# Design review: a minibinder for a bacterial thiolase C-terminal domain-containing protein

Target sequence: MSNRKTNPLYALKDRYAVVGVGTTPYGSFPELDEYGLGAWAFKNAIDDCGLDKNLVDGLGVCRVPSYTRMGEVLGLNPRWTLTLPAHGRMSGISIVEAVAALNAGLTDYVALIYTNIGRSRRVNYGGDESPNIWNPWGFTSPGAGHALMFQRHAQQYGTTGRDLAEVAMAFRHHACLNPDAVMKTPITIDDHENSRHIAAPLRLLDYCLINDGAVCLILTSTERARDLKRPPVRISGIGARETYVESSLPNFSSDFWYDALQDTAAEVYGMAGIGPQDVDALMCYDNFSPTVLFSLEGMGFCGRGEGGAFVRDGRLKLGGGLPTNTDGGHLSNSYMQGWGLNAEAVRQARGDGGERQVPGCRVVQYVAATPCTRSIIYTAD

Starting binder, 65 residues: MKDYEVIIYDDDGNITRVFQYEIEDEDGKKYYLLVFIRIIKLDDGSYEIKYKRLLFDENFLLIAS

Predicted structure:
């Protein structure tokens, strides 16, 4: 008889909230560095929630060279800090770590700041913390690993480049409704087919953008949020799974992270007390188009191998069955390594989507499919 | 034997073909074989062709190269 264990995160349901969201425009800002961009996003987040900035006693930074300089620029004296490198998994990790720190009483109000100067400094995704032994042989990009995964998915399930085009077109449609988005020109299936290959069969339009910008999220307890002007967006679900199986292979995962995503789904839906059918909008980490298909399958929005069929007929568009990446995602809005997607999730949940607003949206889910899968469910009243 | 191919086009005009194979021995034990064929454009206008094989066991340990 297996023991059923209560997920320790379940006790945190609805106790913590995102109260402030601040973003910069996205593009190229050669006059600014990480500290200028970070300060811009922080100011916008403080203005968004009306918090006296002097109450911020926790500071988390991601892709910022010096957390102490960031704190000095902002005029903060935090008693809790977190510094994370530039990896796609860090937004979900940062939010969960902030919730844990709030719960432990290590901080009362947390600012989480992500910056990116990749466009203006012509810096790609940065140096790999764990260089692979195949790098000298020309395999140096995560895009090529995702191409290997997509080829296996295509071979096993019949998934096609047309399915990837459906993802790219849906997110570009949303970007056209987002004044901050980098890419604002609609694309067609023919545009995708004519887009050059980077790592065949993946094309340029299957790849995340390179841009400058910053995102700041302000977190506190739901109880403290009652003293602020805006209704809180509560964190109702957290799911997390670490898997390092096949991490030493260039294809990252022969099962498309399916098992890790299933375990993450069980946690996040179990904590929140809902299923995938209850999600009004999805913010799905889209470093490359095929990652979206893998995430939909693993999180239970469709069956295993069915991601390609699921995205047809505009299902991911605003007005479709599952509006996804309503800001335009990494493919068309901005590559902020998940931070922009979490910001959009909060904005959608509280009705701040403008022309891209999902009507009646109350339950918004973030998911990232990586070796460190994370999902967060945000709810509003 | 060939499961799939990926072709990488870099900014310098170099091309890398990557082949991944999943193979089994007579006992049903799985292995992973990767083959890289890299075509490098040199400064003098000539080309260098390099190849590499990496063999991993079912536990993802490199066992031959």
């Amino acid at each position: 008889m297996s023991n059923r264990k209560t997920n320790p995160l379940y006790a945190l349901k609805d106790r913590y909230a995102v109260v402030g969201v601040g973003t910069t425009p996205y593009g190229s800002f050669p006059e600014l560095d990480e500290y200028g961009l970070g300060a811009w996003a922080f100011k916008n987040a403080i203005d968004d929630c009306g918090l006296d900035k002097n109450l911020v006693d926790g500071l988390g930074v991601c892709r910022v060279p010096s957390y102490t300089r960031m704190g000095e620029v902002l005029g903060l004296n935090p008693r809790w800090t977190l510094t994370l490198p530039a990896h796609g998994r860090m937004s979900g990790i940062s939010i969960v770590e902030a919730v844990a720190a709030l719960n432990a009483g290590l901080t009362d109000y947390v600012a989480l700041i992500y910056t990116n100067i990749g466009r203006s400094r012509r810096v790609n995704y940065g140096g790999d913390e764990s260089p692979n032994i195949w790098n000298p042989w020309g395999f140096t990009s995560p895009g090529a690993g995702h191409a290997l995964m997509f080829q296996r998915h295509a071979q096993q399930y019949g998934t096609t480049g047309r399915d990837l085009a459906e993802v790219a077109m849906a997110f570009r449609h949303h970007a056209c409704l987002n004044p901050d988005a980098v890419m604002k020109t609609p694309i067609t299936i023919d545009d995708h087919e004519n887009s050059r290959h980077i790592a065949a069969p993946l094309r340029l339009l299957d790849y995340c953008l390179i841009n400058d910008g910053a995102v700041c999220l302000i977190l506190t307890s739901t109880e403290r949020a009652r003293d602020l002007k805006r209704p809180p967006v509560r964190i109702s679900g957290i799911g997390a799974r670490e898997t390092y199986v096949e991490s030493s292979l260039p294809n990252f995962s022969s099962d498309f992270w399916y098992d890790a995503l299933q375990d993450t789904a069980a946690e996040v839906y179990g904590m929140a007390g809902i299923g995938p059918q209850d999600v009004d909008a999805l913010m799905c980490y889209d470093n490359f188009s095929p990652t979206v298909l893998f995430s939909l399958e693993g999180m239970g929005f469709c069956g295993r191998g069915e991601g390609g069929a699921f995205v047809r007929d505009g299902r991911l568009k605003l007005g479709g069955g599952l509006p996804t990446n309503t800001d335009g995602g990494h493919l068309s809005n901005s590559y902020m390594q998940g931070w922009g997607l979490n910001a959009e999730a909060v904005r959608q949940a509280r009705g701040d989507g403008g022309e891209r607003q999902v009507p009646g949206c109350r339950v918004v889910q973030y998911v990232a499919a990586t070796p460190c899968t994370r999902s967060i469910i945000y709810t509003a009243d | 034997m060939k499961d799939y191919e990926v072709i990488i086009y870099d900014d310098d005009g170099n091309i890398t073909r990557v082949f991944q194979y999943e193979i089994e021995d007579e006992d049903g034990k799985k292995y992973y074989l990767l083959v890289f064929i890299r075509i490098i454009k040199l400064d003098d206008g000539s080309y260098e062709i390099k190849y590499k094989r990496l063999l991993f066991d079912e536990n993802f340990l490199l066992i031959a190269s």

The site on this thiolase C-terminal domain-containing protein combines a strand (Ile198 to Ala200), a helix face (Ala144 to Gln155), an aromatic loop (Trp134, Trp137, Phe139) and a loop around Leu249. The binder's first strand pairs with the target strand through backbone hydrogen bonds, while its other three strands mainly meet the loops. Residues numbered up to 65 below are the binder's, and all higher numbers are the target's.

All structures and outcomes here are computed, so every shift in binding is a prediction rather than a measurement. Each round is compared with the parent sequence, the best design up to that point.

## 1. I8T + R38T

I8T + R38T is far inferior by the score. In the parent, Ile8 rests against target Phe139 and Ala144, and Arg38 lies against Trp137. Threonine is shorter than both and more polar than isoleucine, so lost packing is plausible, but the variant cannot be placed reliably.

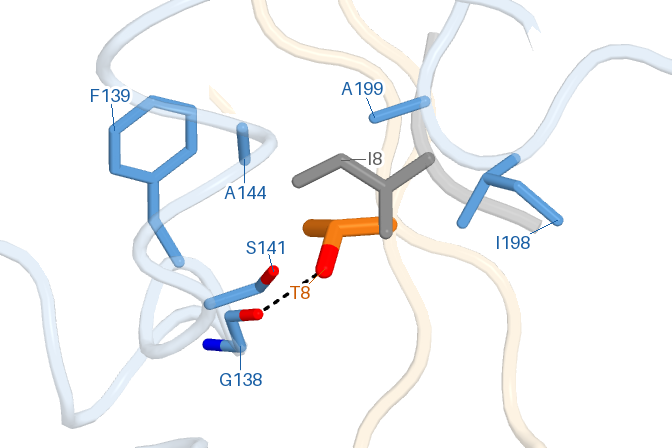
I8T near target Phe139, Ala144 and Ile198, with the old side chain gray, the new one orange and target residues blue. Only one of the repeated predictions is pictured each time, with dashes for its possible hydrogen bonds; the text counts only contacts that most of the models share.

## 2. D3Q + E5N + V6L

The score rates D3Q + E5N + V6L, all in the first strand, as inferior. Asp3 and Glu5 bond to target Gln155 and Gln151 through their backbones, while Val6 sits among Ala147, Leu148 and Ala199. Leucine may crowd that spot, though no dependable model of the variant shows this.

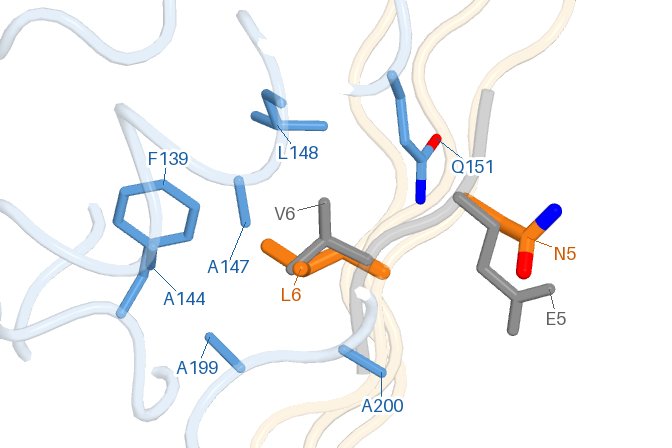
V6L and E5N beside target Ala147, Leu148, Gln151 and Ala199.

## 3. I7M + V18D + L62G

With I7M + V18D + L62G, the design is far inferior by the score. Its placement is uncertain. In the parent, Ile7 pairs with the backbone of target Ala200, Val18 touches Phe139 and Leu62 touches Ile133. A charge beside Phe139 could be costly, as could losing the leucine side chain.

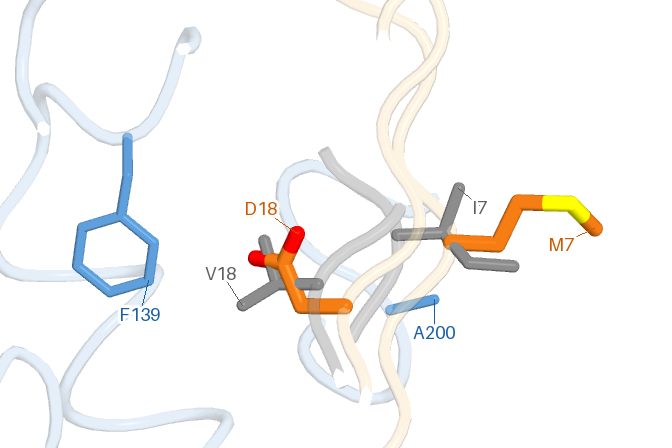
I7M and V18D near target Phe139 and Ala200, with the variant overlaid on the parent's pose.

## 4. I8Y + K52R + F60K

I8Y + K52R + F60K proves far inferior by the score, and yields no trustworthy complex. Tyrosine may be too large for the space Ile8 fills beside target Phe139 and Ala144. However, the round also alters Lys52, next to Trp137, and removes the Phe60 ring from Val245, Glu246 and Leu249, so the cause stays open.

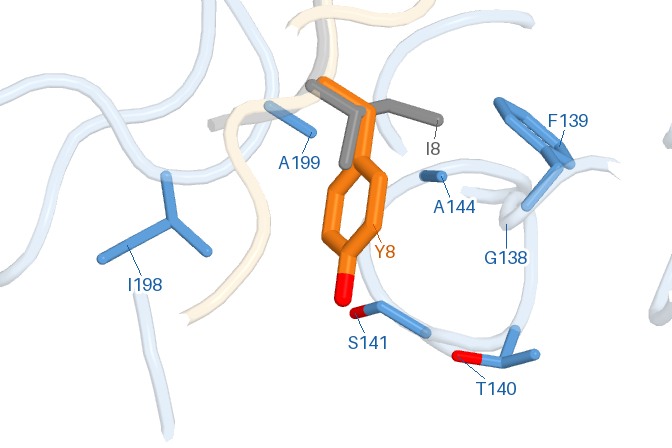
I8Y among target Phe139, Thr140, Ala144 and Ile198.

## 5. D3K + F36Y

By the score, D3K + F36Y is inferior. Phe36, in the third strand, nestles among target Trp134, Trp137 and Phe139, where an added hydroxyl may lack a partner. D3K reverses a charge near Gln155. With the variant's binding mode unresolved, either could be responsible.

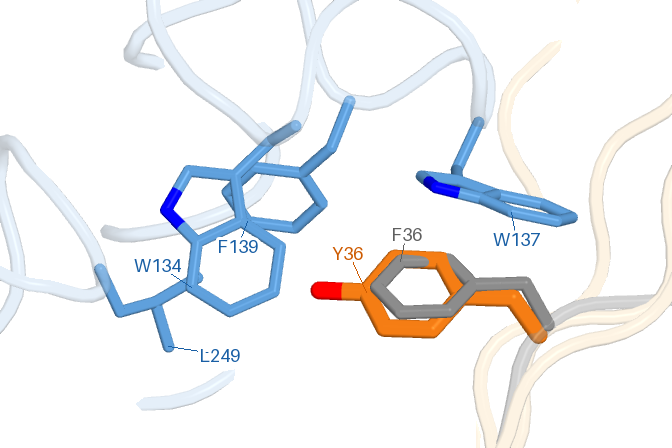
F36Y with target Trp134, Trp137, Phe139 and Leu249.

## 6. K50R

K50R is about level with the parent sequence by the score and is not kept. Lysine and arginine both lean on target Trp137 from the fourth strand, suggesting that either long, cationic side chain suits the ring.

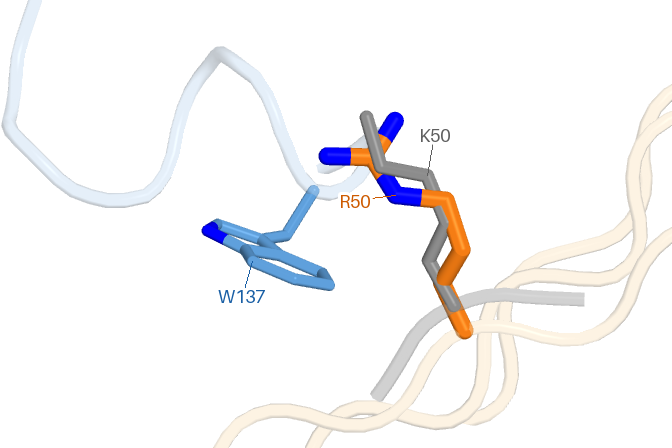
K50R beside target Trp137.

## 7. L34W + F60N

L34W + F60N leaves the score essentially unchanged. Leu34 touches target Pro250, whereas tryptophan also reaches Phe139, Leu148 and Leu249. Asn60 keeps Leu249 but gives up Val245 and Glu246, and the salt bridge from binder Glu22 to Arg152 disappears. Gains and losses may cancel, and the starting design remains the parent.

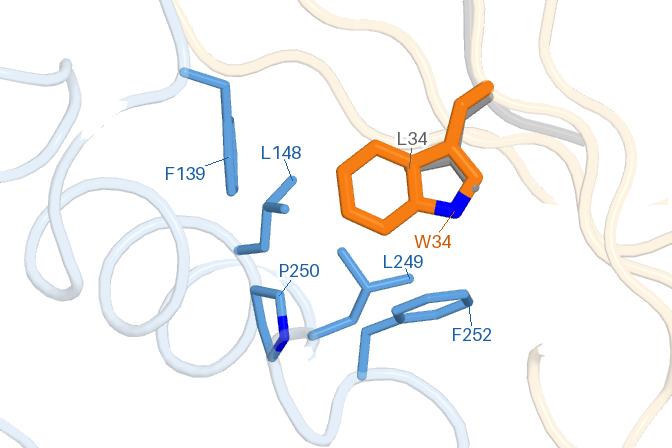
L34W among target Phe139, Leu148, Leu249 and Pro250.

## 8. Q20M + L61R

Q20M + L61R is superior by the score and becomes the parent sequence. In the second strand, Gln20 touches target Asn251, while methionine instead meets Leu148, Arg152 and Phe252, a setting suited to a flexible nonpolar chain. Loop position 61 makes no lasting contact in either form, so Met20 is the likelier contributor, though it is not tested alone. Elsewhere, binder Thr16 reaches Trp137, Arg38 bonds to the Pro136 backbone and Phe60 meets Ser254.

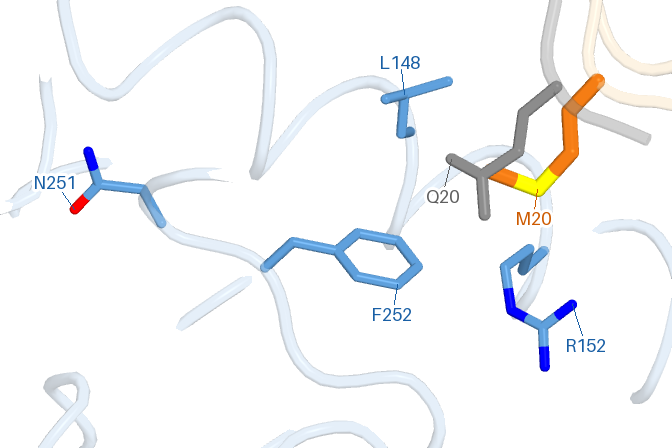
Q20M with target Leu148, Arg152, Asn251 and Phe252.

## 9. F60D

The score barely separates F60D from its parent, and Phe60 stays. Aspartate retains the loop's contacts with target Phe252 and Ser254 and adds hydrogen bonds to Ser254. Binder Phe56 gains Trp134, while Met20 loses Arg152. The new bonds may only repay the cost of taking a carboxylate partly out of water.

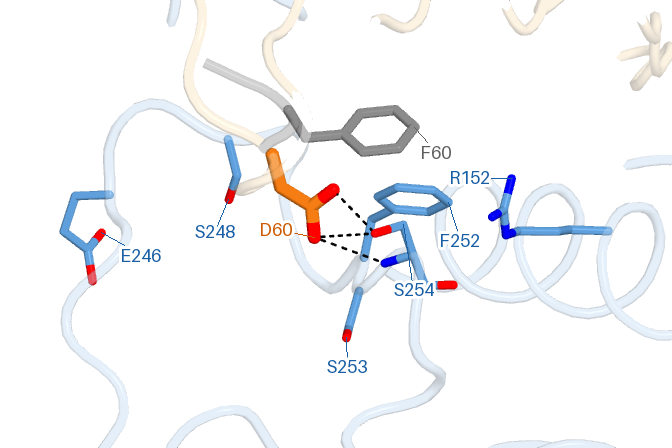
F60D near target Arg152, Phe252 and Ser254.

## 10. Y4F + F36M + R38A

Y4F + F36M + R38A is superior by the score, and all three changes carry forward. Without its hydroxyl, residue 4 trades target Gln155 for the nonpolar Leu148 while keeping Gln151 and Arg152. Met36 touches the same aromatic rings as Phe36. Ala38 still meets Trp137 but loses the bond to Pro136.

The backbone of binder Tyr51 now bonds to Trp137, Thr16 shifts to Gly138 and Tyr32 meets Phe252, although Met20 leaves Leu148 and Arg152. Slimmer side chains may let the sheet settle against the aromatic loop, but no single change can be credited.

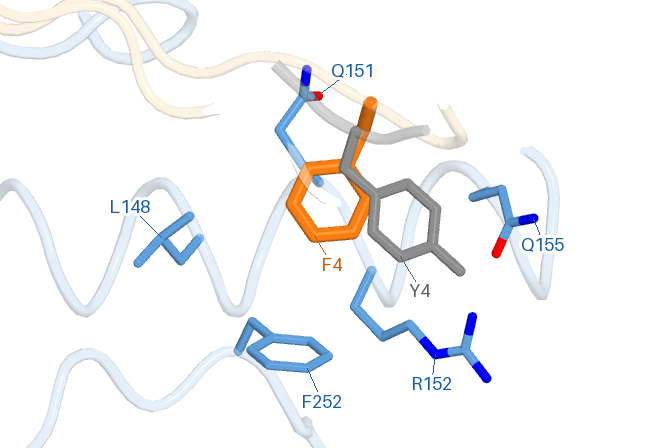
Y4F beside target Leu148, Gln151, Arg152 and Gln155.

## 11. Y9L + Y51F + L54M

Y9L + Y51F + L54M comes out inferior by the score. Leu9 preserves the backbone pairing with target Ile198 but loses the tyrosine's contact with His197. Phe51 and Met54 keep their predecessors' partners. Binder Leu62 also leaves Trp134, while Tyr32 gains a hydrogen bond to Arg152. The missing ring against His197 is a plausible cause.

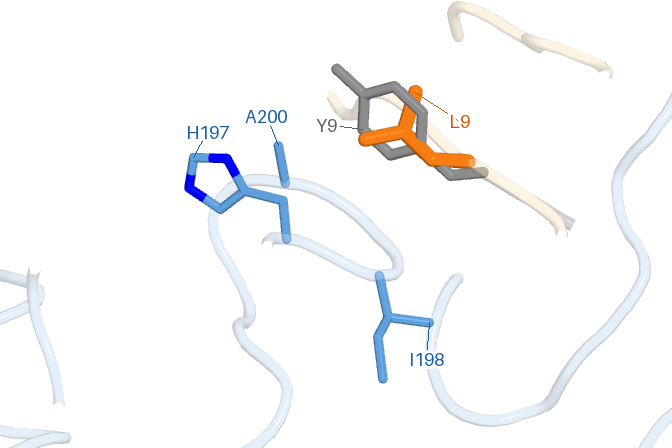
Y9L with target His197, Ile198 and Ala200.

## 12. V18I

V18I alone is superior by the score and joins the parent sequence. In the current parent, Val18 touches target Leu148, whereas the slightly longer isoleucine touches Phe139. Binder Phe60 gains Ser254, while Met20, Tyr32 and Phe56 all lose Phe252. The extra carbon probably improves the fit against Phe139 while retaining the branching that favors a strand.

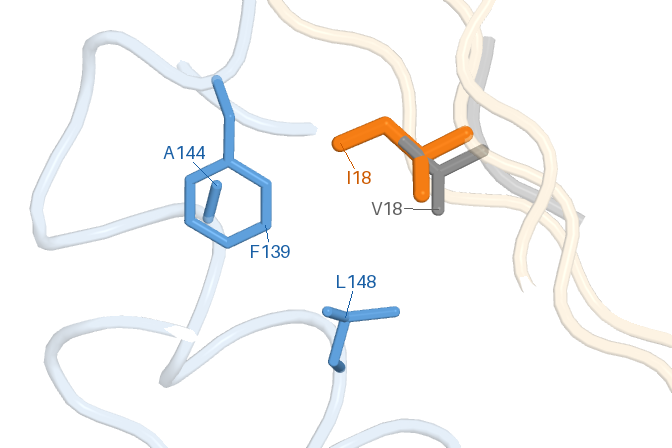
V18I near target Phe139, Ala144 and Leu148.

## 13. F4D + Y9K + A38Y

The score finds F4D + Y9K + A38Y far inferior, and no reliable docking emerges. Charges replace the rings that cover target Leu148, Gln151 and Arg152 (Phe4) and His197 (Tyr9), while a bulky ring replaces alanine beside Trp137. Lost packing and crowding could both contribute.

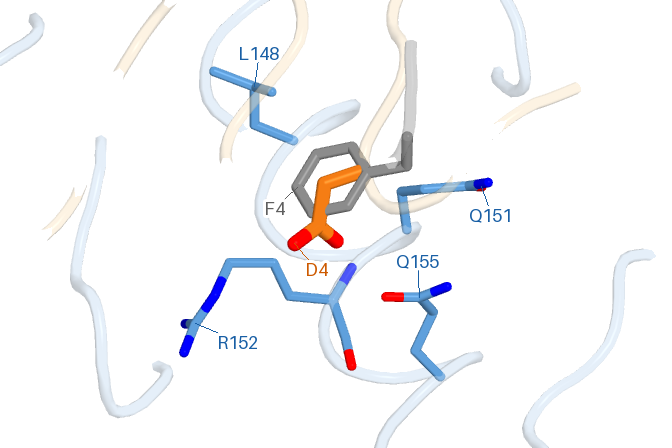
F4D beside target Leu148, Gln151, Arg152 and Gln155.

## 14. M36W + F60S + L62W

M36W + F60S + L62W is far inferior by the score. Trp36 keeps target Trp134 and Phe139, adds Trp137 and Pro250, and bonds to the Trp137 backbone. Ser60 exchanges Arg152 and Ser254 for Phe252, and Trp62 only grazes Trp134, against which leucine rests. Binder Tyr32 gains Arg152 and Phe252, but Val6 loses Ala199. The contacts do not readily explain so large a drop, though the added bulk may displace the sheet.

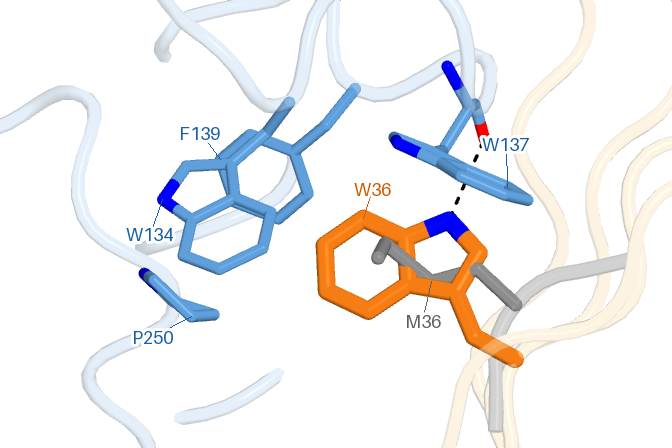
M36W among target Trp134, Trp137, Phe139 and Pro250.

## 15. F4Y + A38V + L54F

F4Y + A38V + L54F is inferior to the parent sequence by the score. Tyr4 again touches target Gln155 instead of Leu148. Val38 and Phe54 stay on Trp137 and Trp134, joined there by binder Lys50 and Phe56 respectively, but Tyr51 loses its backbone bond to Trp137 and Lys52 leaves Trp134. This partial reversal of round 10 suggests that Phe4, Ala38 or both matter.

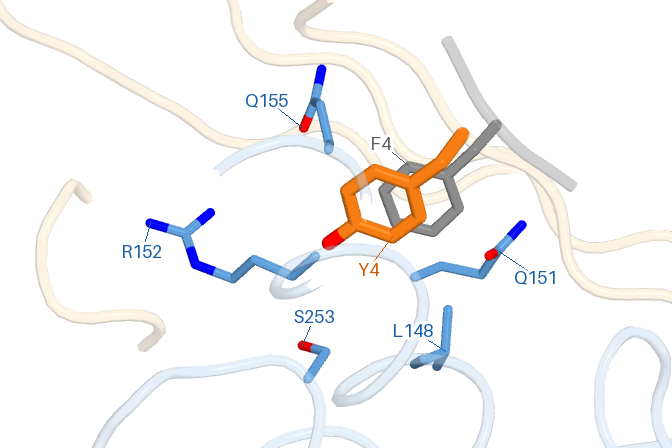
F4Y with target Leu148, Gln151, Arg152 and Gln155.

## The resulting design

The best design comes from round 12 and is far superior to the start by the score, with a confidently predicted interface. It carries Y4F + V18I + Q20M + F36M + R38A + L61R.

Final sequence: MKDFEVIIYDDDGNITRIFMYEIEDEDGKKYYLLVMIAIIKLDDGSYEIKYKRLLFDENFRLIAS

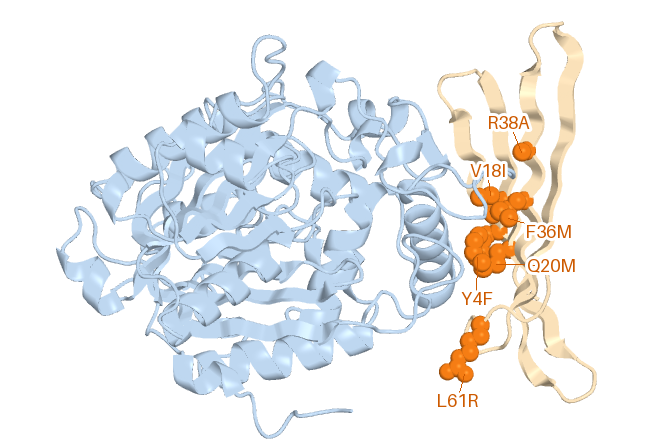
The final complex, with the target pale blue, the binder pale orange and side chains that differ from the start as orange spheres.

## What this target wants

The predictions favor a binder strand paired through positions 7 and 9 with target Ala200 and Ile198, carrying mostly nonpolar contacts: Phe4 on the helix, Val6 and Ile8 beside the target's alanines, and Tyr9 against His197. Isoleucine at 18, facing Phe139, is the only improvement isolated by a single change.

Against the aromatic loop, the favored combination is flexible Met36 and small Ala38, with the Tyr51 backbone bonded to Trp137 and Leu54 and Leu62 on Trp134. Met20 arrives with a predicted gain but holds no steady contact in the final model. Position 50 accepts arginine, and position 60 accepts aspartate.

The changes to avoid are inferred from grouped rounds: charges at 4, 9 or 18, threonine or tyrosine at 8, and larger residues at 36 or 38. Extra contacts alone do not ensure better predicted binding, and the models favor nonpolar side chains sized to fit around an intact strand pairing.